Mutating a minibinder against cytolethal distending toxin subunit A/C

The target is cytolethal distending toxin subunit A/C from Glaesserella parasuis.

Target sequence: MLATSPSNTAEFNDFISIMGQNGAVITMWSVDRRSWLWMYPPLNSQDFGKLRNWRIERSFRQEHFRFTNQQMGSCMQAYGNGVIQDSCDPNNLDQDFELLPTSTGSVFIKSVSQQRCLTYNAVSTTGYFTLTLDRCDDKRITPLHDQTFYLTPPLLSANPL

Starting binder sequence: QSLFDLVRVRANGGGGYVSFRAISILLVRLYKEDIKDDPKAQKLVKRLRKALREYQDKAHENGEDPDEPHEMRLTEEEWEVFERLVERAEEERR

Computed backbone of the complex, before any changes:
């Protein structure tokens, strides 16, 4: 069943943003193949528009998820000590993630291939832009955990008040 | 604000400086553009992509914000091409 909508916002229906505890969202800062993904507050990243929105899809492997970018259609992929975007490949385990829920409704985002969690620095102004993969600290939950994210509504292109 | 409220500044001796944020945004806007009939644009875009990739890799390795006010020098010829591409990107955005 396909919905058709005259609204300018219909194209966002299947998408979300991925927001850290500090309010920054996972952003595709560059569209070049295999570019790094970064964290930016929405007001400092309005020019990136739909590059900040993702669709969560089930992987072909049960219990795994994939994140596809609204603008580019590419997939989040574990690489080295961080995450990049690259052409989606159903056979590439580096594009598979587990979502580990917390008691506050946030999630850890765990790379299946590396068994490590997406990490940002929730309290530092110099480090929260970078997404890394670090050992999951999923047994200690705090209000400003560096590895927890909320799945939030998509960011529209129009500037909010 | 336009795409190019980001800093770009003419340099002594011709050409100018452009921030890596402006380069990245330009390449996003030009992703769908066909520049096959513009060899100078093709050459500049190739150089910009290479520089942007190297810049990002270094920023990631160092834990730095890629939006820090770091810039790339363009020659006078490259500057003229860059300005043409910016104009085209602004028209497509509308």
């Amino acid at each position: 069943m396909l919905a058709t909508s005259p609204s300018n916002t219909a194209e966002f229906n299947d998408f979300i943003s991925i927001m850290g505890q500090n309010g920054a969202v996972i952003t595709m800062w560059s569209v070049d193949r295999r570019s790094w993904l970064w964290m930016y507050p929405p007001l400092n990243s309005q020019d990136f528009g739909k590059l900040r929105n993702w669709r969560i899809e089930r992987s072909f492997r049960q219990e795994h998820f994939r994140f596809t970018n609204q603008q580019m259609g590419s997939c989040m992929q574990a690489y080295g000590n961080g995450v990049i975007q690259d052409s989606c490949d159903p056979n590439n385990l580096d594009q598979d993630f587990e979502l580990l829920p917390t008691s506050t409704g946030s999630v850890f985002i765990k790379s299946v291939s590396q068994q490590r969690c997406l990490t940002y620095n929730a309290v530092s102004t110099t480090g929260y832009f970078t997404l890394t993969l670090d050992r999951c600290d999923d047994k200690r939950i705090t209000p400003l955990h560096d590895q927890t994210f909320y799945l939030t509504p998509p960011l529209l292109s129009a500037n909010p008040l | 604000q336009s795409l190019f409220d980001l800093v770009r500044v003419r340099a002594n001796g011709g050409g100018g400086y452009v921030s890596f944020r402006a380069i990245s945004i330009l390449l996003v806007r030009l992703y769908k553009e066909d520049i096959k009939d513009d060899p100078k644009a093709q050459k500049l875009v190739k150089r910009l992509r290479k520089a942007l990739r190297e810049y990002q890799d270094k920023a990631h390795e160092n834990g730095e914000d890629p939006d820090e006010p770091h810039e790339m020098r363009l020659t006078e010829e490259e500057w003229e091409v860059f300005e043409r591409l910016v104009e085209r990107a602004e028209e497509e955005r509308r």

All structures here, and all verdicts on whether a mutation strengthens, weakens or maintains binding, are computed rather than measured.

1. P66V replaces a binder loop proline that rests against target W29, W38 and Y40. By the model's reckoning, the mutant is a weaker binder than the running best, here the starting design. Valine leaves these aromatic rings and only grazes target T125, while contacts along binder helix 3 rearrange. The lost packing probably accounts for the decline, and proline stays.

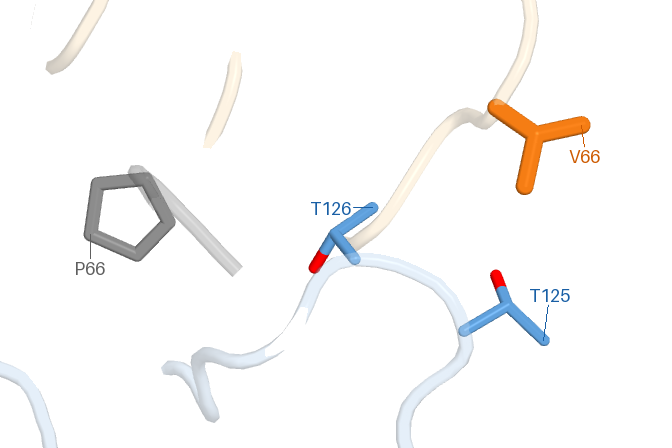
P66V near target T125 and T126, with the old binder laid onto the new pose, the old side chain gray, the new one orange and target residues blue. Here and below, any dashes link polar atoms that lie close in one sampled model; the text follows the consensus of the predictions, so the two can differ.

2. H60I changes a histidine in binder helix 3 that packs against target W36, W38 and T130 and hydrogen-bonds to the backbone of L131. Compared with the running best, it is predicted to reduce affinity sharply. Isoleucine retains only the W36 contact. A branched aliphatic side chain offers neither a flat ring nor a hydrogen-bonding group, which may explain its poor fit.

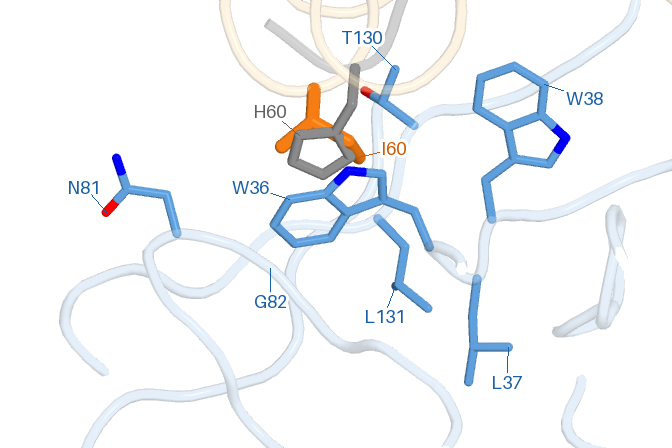
H60I with target W36, L37, W38, N81, G82, T130 and L131.

3. H60Y puts a larger polar ring in place of the same histidine, beside the target's W36 and W38. It is likely very detrimental to binding relative to the running best. Yet tyrosine keeps the histidine's partners and adds a hydrogen bond to the target's N81 backbone, so its own contacts do not explain the result. Contacts with target S30, D32 and M72 disappear elsewhere, suggesting that the extra bulk unsettles the wider interface. H60 is retained.

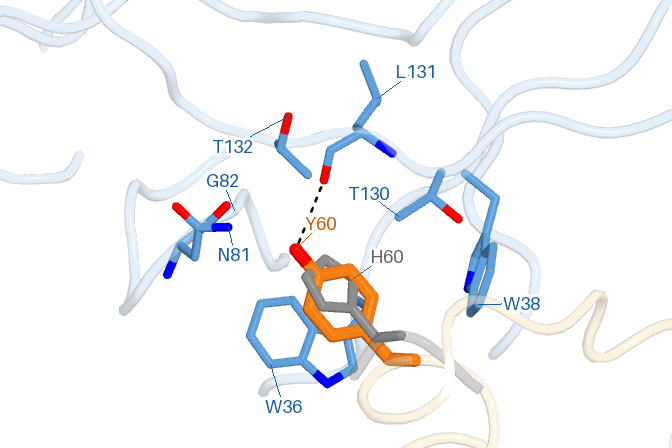
H60Y with target W36, W38, N81, G82, T130, L131 and T132.

4. Y55H alters a tyrosine in binder helix 3 that lies against target W29. The model rates this mutant a stronger binder than the running best, and Y55H is carried forward. Histidine only brushes W29, and no new contact accounts for the gain. One possibility is that a smaller ring relieves crowding near a tryptophan that several other binder residues also touch.

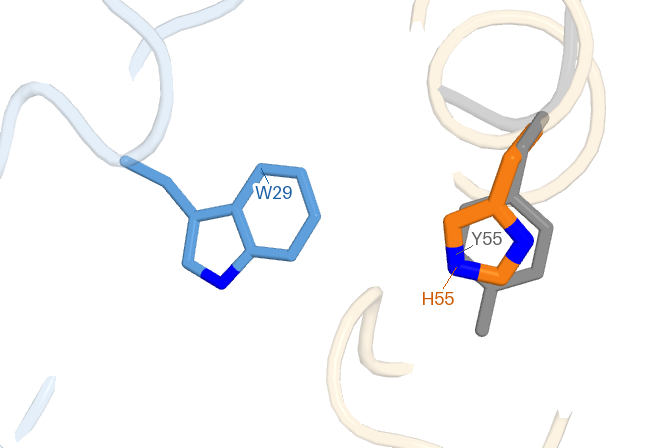
Y55H beside target W29.

5. P66V is made again, now alongside H55, at the loop proline that still meets target W29, W38 and Y40. Compared with the running best, it is predicted to preserve affinity. This time valine stays against W29 and W38, giving up Y40. Tolerance for a small hydrophobic substitute thus appears to depend on the residue at binder position 55. The mutation is not kept.

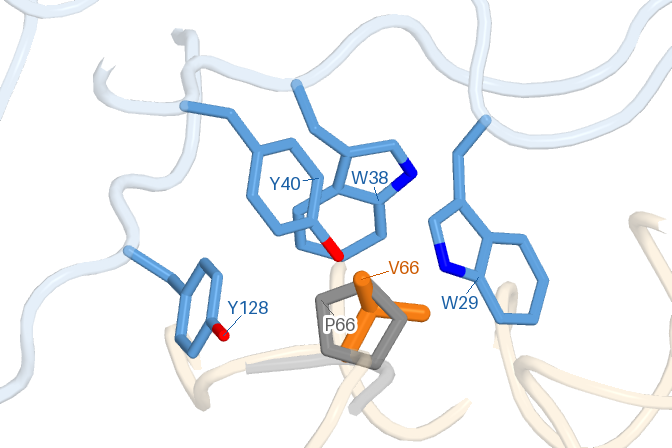
P66V with target W29, W38, Y40 and Y128.

6. R53K exchanges an arginine in binder helix 3 that forms a salt bridge with target D32 and a hydrogen bond to the backbone of R33. The mutation is likely neutral for binding relative to the running best. Lysine makes no lasting target contact, so these polar links seem to add little, perhaps because water competes for them. Arginine remains.

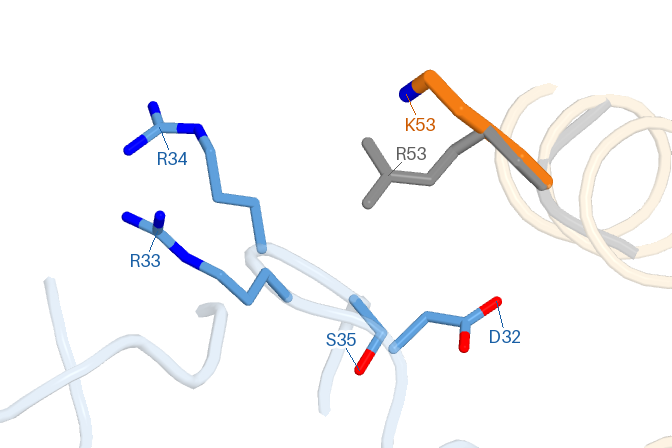
R53K with target D32, R33, R34 and S35.

7. S24D replaces a serine in binder helix 2 that sits against target W29 and hydrogen-bonds to its backbone. By the model's reckoning, the mutant binds more weakly than the running best. Aspartate moves both its packing and its hydrogen bond to target S30, and neighboring binder I25 loses touch with target D47. A small neutral hydroxyl probably suits this close approach better than a carboxylate, which is costly to strip of water. Serine stays.

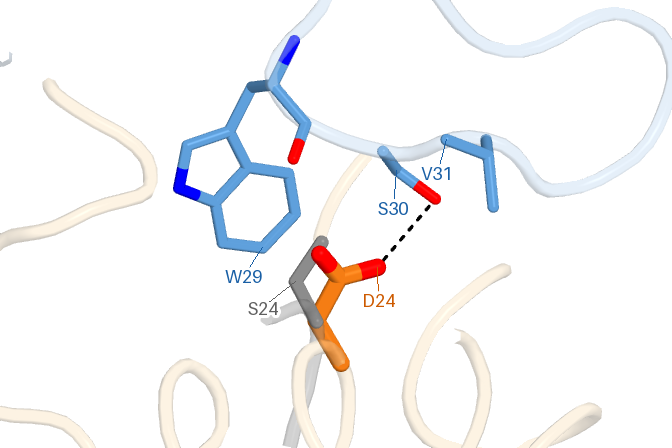
S24D with target W29, S30 and V31.

8. D67Y changes a binder loop aspartate that hydrogen-bonds to target W29 and leans on Y40. It is predicted to reduce affinity greatly compared with the running best, and is set aside. The mutant cannot be placed reliably on the target, so its contacts are unknown. Losing a compact hydrogen-bond acceptor in exchange for a bulky ring is a plausible but unconfirmed cause.

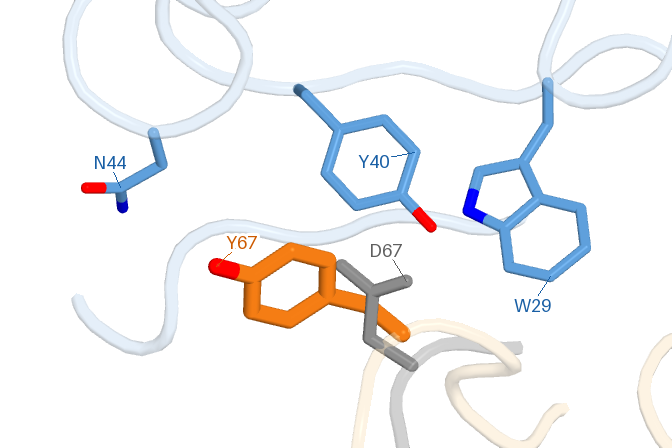
D67Y with target W29, Y40 and N44.

9. Q1Y alters the binder's N-terminal glutamine, which only skims target D47. Relative to the running best, it is likely detrimental to binding, and is not adopted. Tyrosine finds no stable partner. Elsewhere, binder Y31 parts from target M72, and binder D65 shifts from target Y128 to F129. Any effect seems indirect, since the contacts at position 1 offer little explanation.

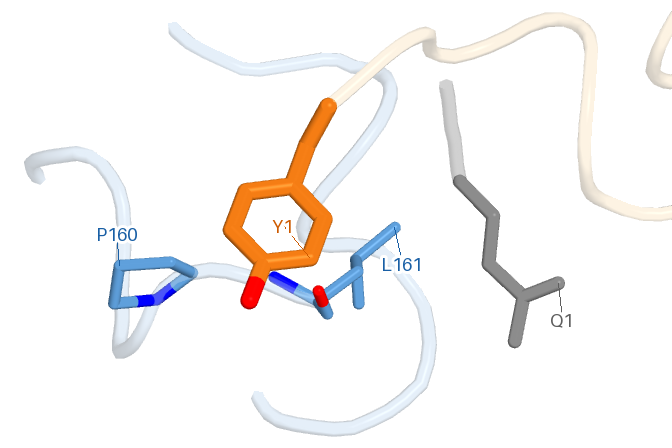
Q1Y near target P160 and L161, with the old binder laid onto the new pose.

10. P66Y places a large aromatic residue where the binder's proline nestles among target W29, W38 and Y40. The model judges this mutant a far weaker binder than the running best. Tyrosine holds no steady contact, the binder shifts on the target, and binder H60 separates from target W38 and T130. A site that can sometimes accept valine appears too tight for tyrosine. Proline is kept.

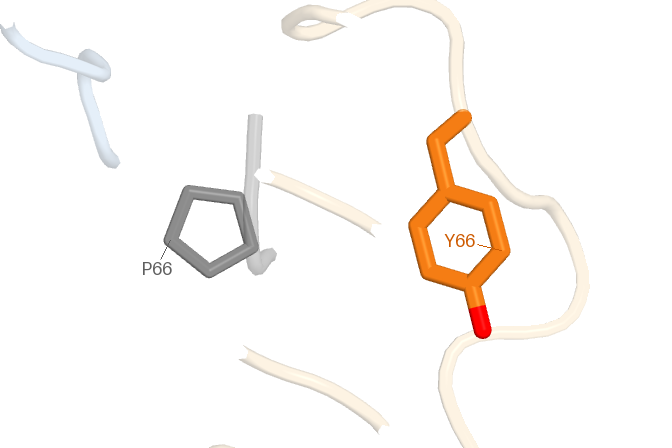
P66Y, with the old binder laid onto the new pose and no target residue close enough to be drawn.

11. V28I lengthens a valine in binder helix 2 that touches target V31, L51 and L161. Compared with the running best, it is predicted to enhance affinity, and it is carried forward with Y55H. Isoleucine keeps those partners and also reaches target F48, so the added carbon probably fills this hydrophobic patch more completely. In the binder's loop, D67 gains a hydrogen bond from its backbone to target Y40, and D65 moves from target Y128 to F129.

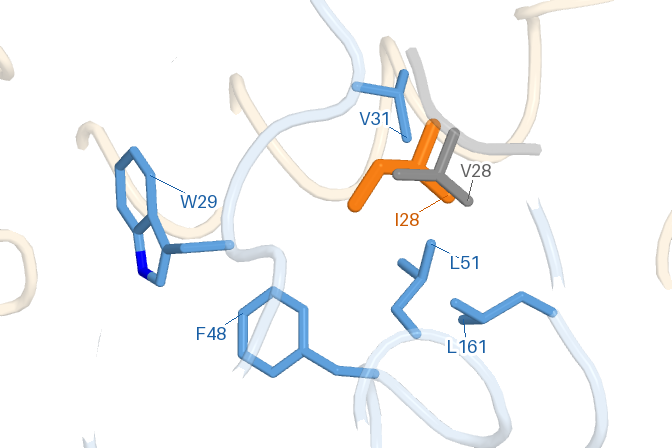
V28I with target W29, V31, F48, L51 and L161.

12. Q1M replaces the binder's first residue, which now has no persistent contact with the target. The mutation is likely unfavorable for binding relative to the running best. Methionine is just as detached, leaving the decline without a local explanation. Among other distant changes, binder Y31 loses target M72, as it does with Q1Y. Glutamine remains.

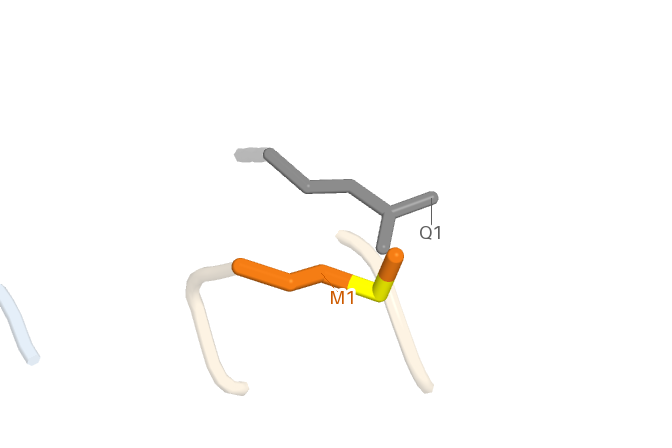
Q1M, with no target residue close enough to be drawn.

13. F4V shrinks a phenylalanine in binder helix 1 that has no regular partner on the target. By the model's reckoning, the mutant is a weaker binder than the running best. Valine also stays off the interface, but several contacts change elsewhere, including the loss of those from binder Y31 to target M72 and from binder R53 to the target's R34 backbone. The phenylalanine, which is retained, may help hold the binder's helices in position.

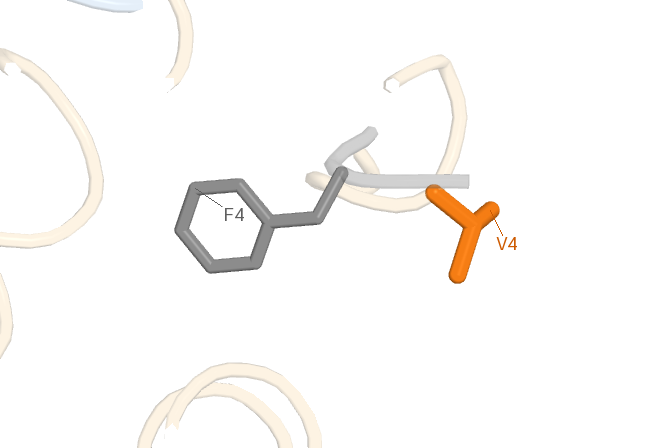
F4V, with no target residue near enough to show.

14. R93W changes an arginine in binder helix 4 that lightly touches target N159 and P160. It is predicted to leave affinity about level with the running best. Tryptophan settles on no part of the target, suggesting that this peripheral position contributes little with either side chain. The mutation is not taken up.

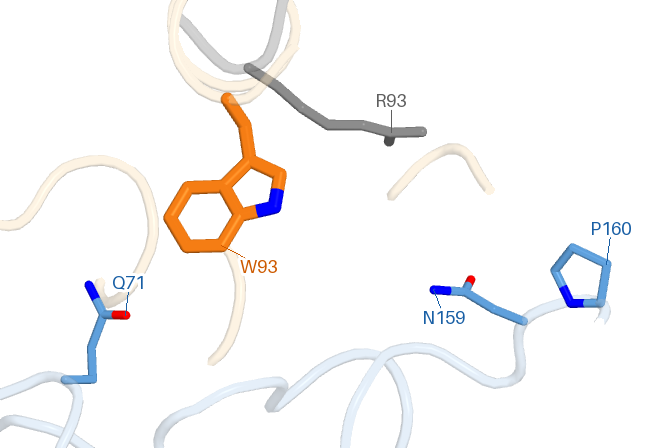
R93W with target Q71, N159 and P160.

15. R53Q removes the charge of the binder arginine that now pairs with target D32 and hydrogen-bonds to the backbones of R33 and R34. Relative to the running best, it is likely neutral for binding. Glutamine makes only glancing contact with target R33, R34, S35 and W36. Together with R53K, this implies that the arginine's polar links are dispensable, though the running best keeps it.

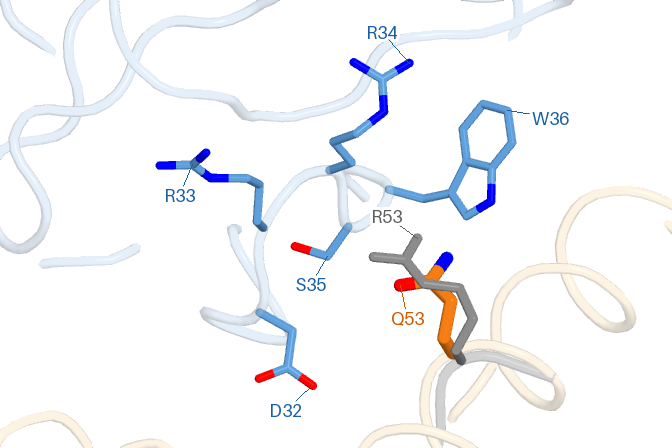
R53Q with target D32, R33, R34, S35 and W36.

The best design overall is Y55H/V28I. It has a confidently modelled interface and is predicted to bind far better than the starting design.

Final binder sequence: QSLFDLVRVRANGGGGYVSFRAISILLIRLYKEDIKDDPKAQKLVKRLRKALREHQDKAHENGEDPDEPHEMRLTEEEWEVFERLVERAEEERR

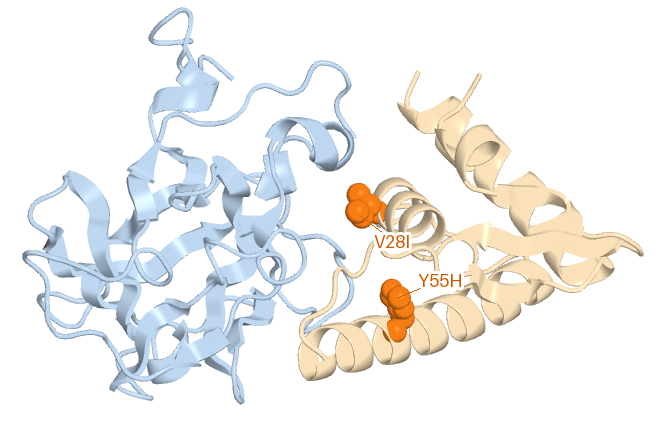
The whole final complex, with the target pale blue, the binder pale orange and the side chains changed by Y55H/V28I as orange spheres.

The predictions favor a binder that fits compact side chains against the target's aromatic W29, W36, W38 and Y40. Binder position 60 does best with histidine, which combines ring packing with a hydrogen bond to the target backbone. Position 66 suits proline, with valine tolerated alongside H55 but not Y55, and position 67 favors the hydrogen-bonding aspartate. Close to target W29, serine is preferred over aspartate at binder position 24, and histidine over tyrosine at 55.

A little more bulk is favored at binder position 28, where isoleucine spans the hydrophobic patch of target V31, F48, L51 and L161. Binder R21 and R49 form modelled salt bridges with target D47 and D32, respectively, but their importance is untested, and the bridge from binder R53 can go at no evident cost.

The predictions argue against tyrosine at binder positions 60, 66 and 67, and against isoleucine at 60. They also favor keeping binder Q1 and F4, although neither holds the target directly. Against this surface, the fit of a side chain appears to matter more than how many contacts it makes.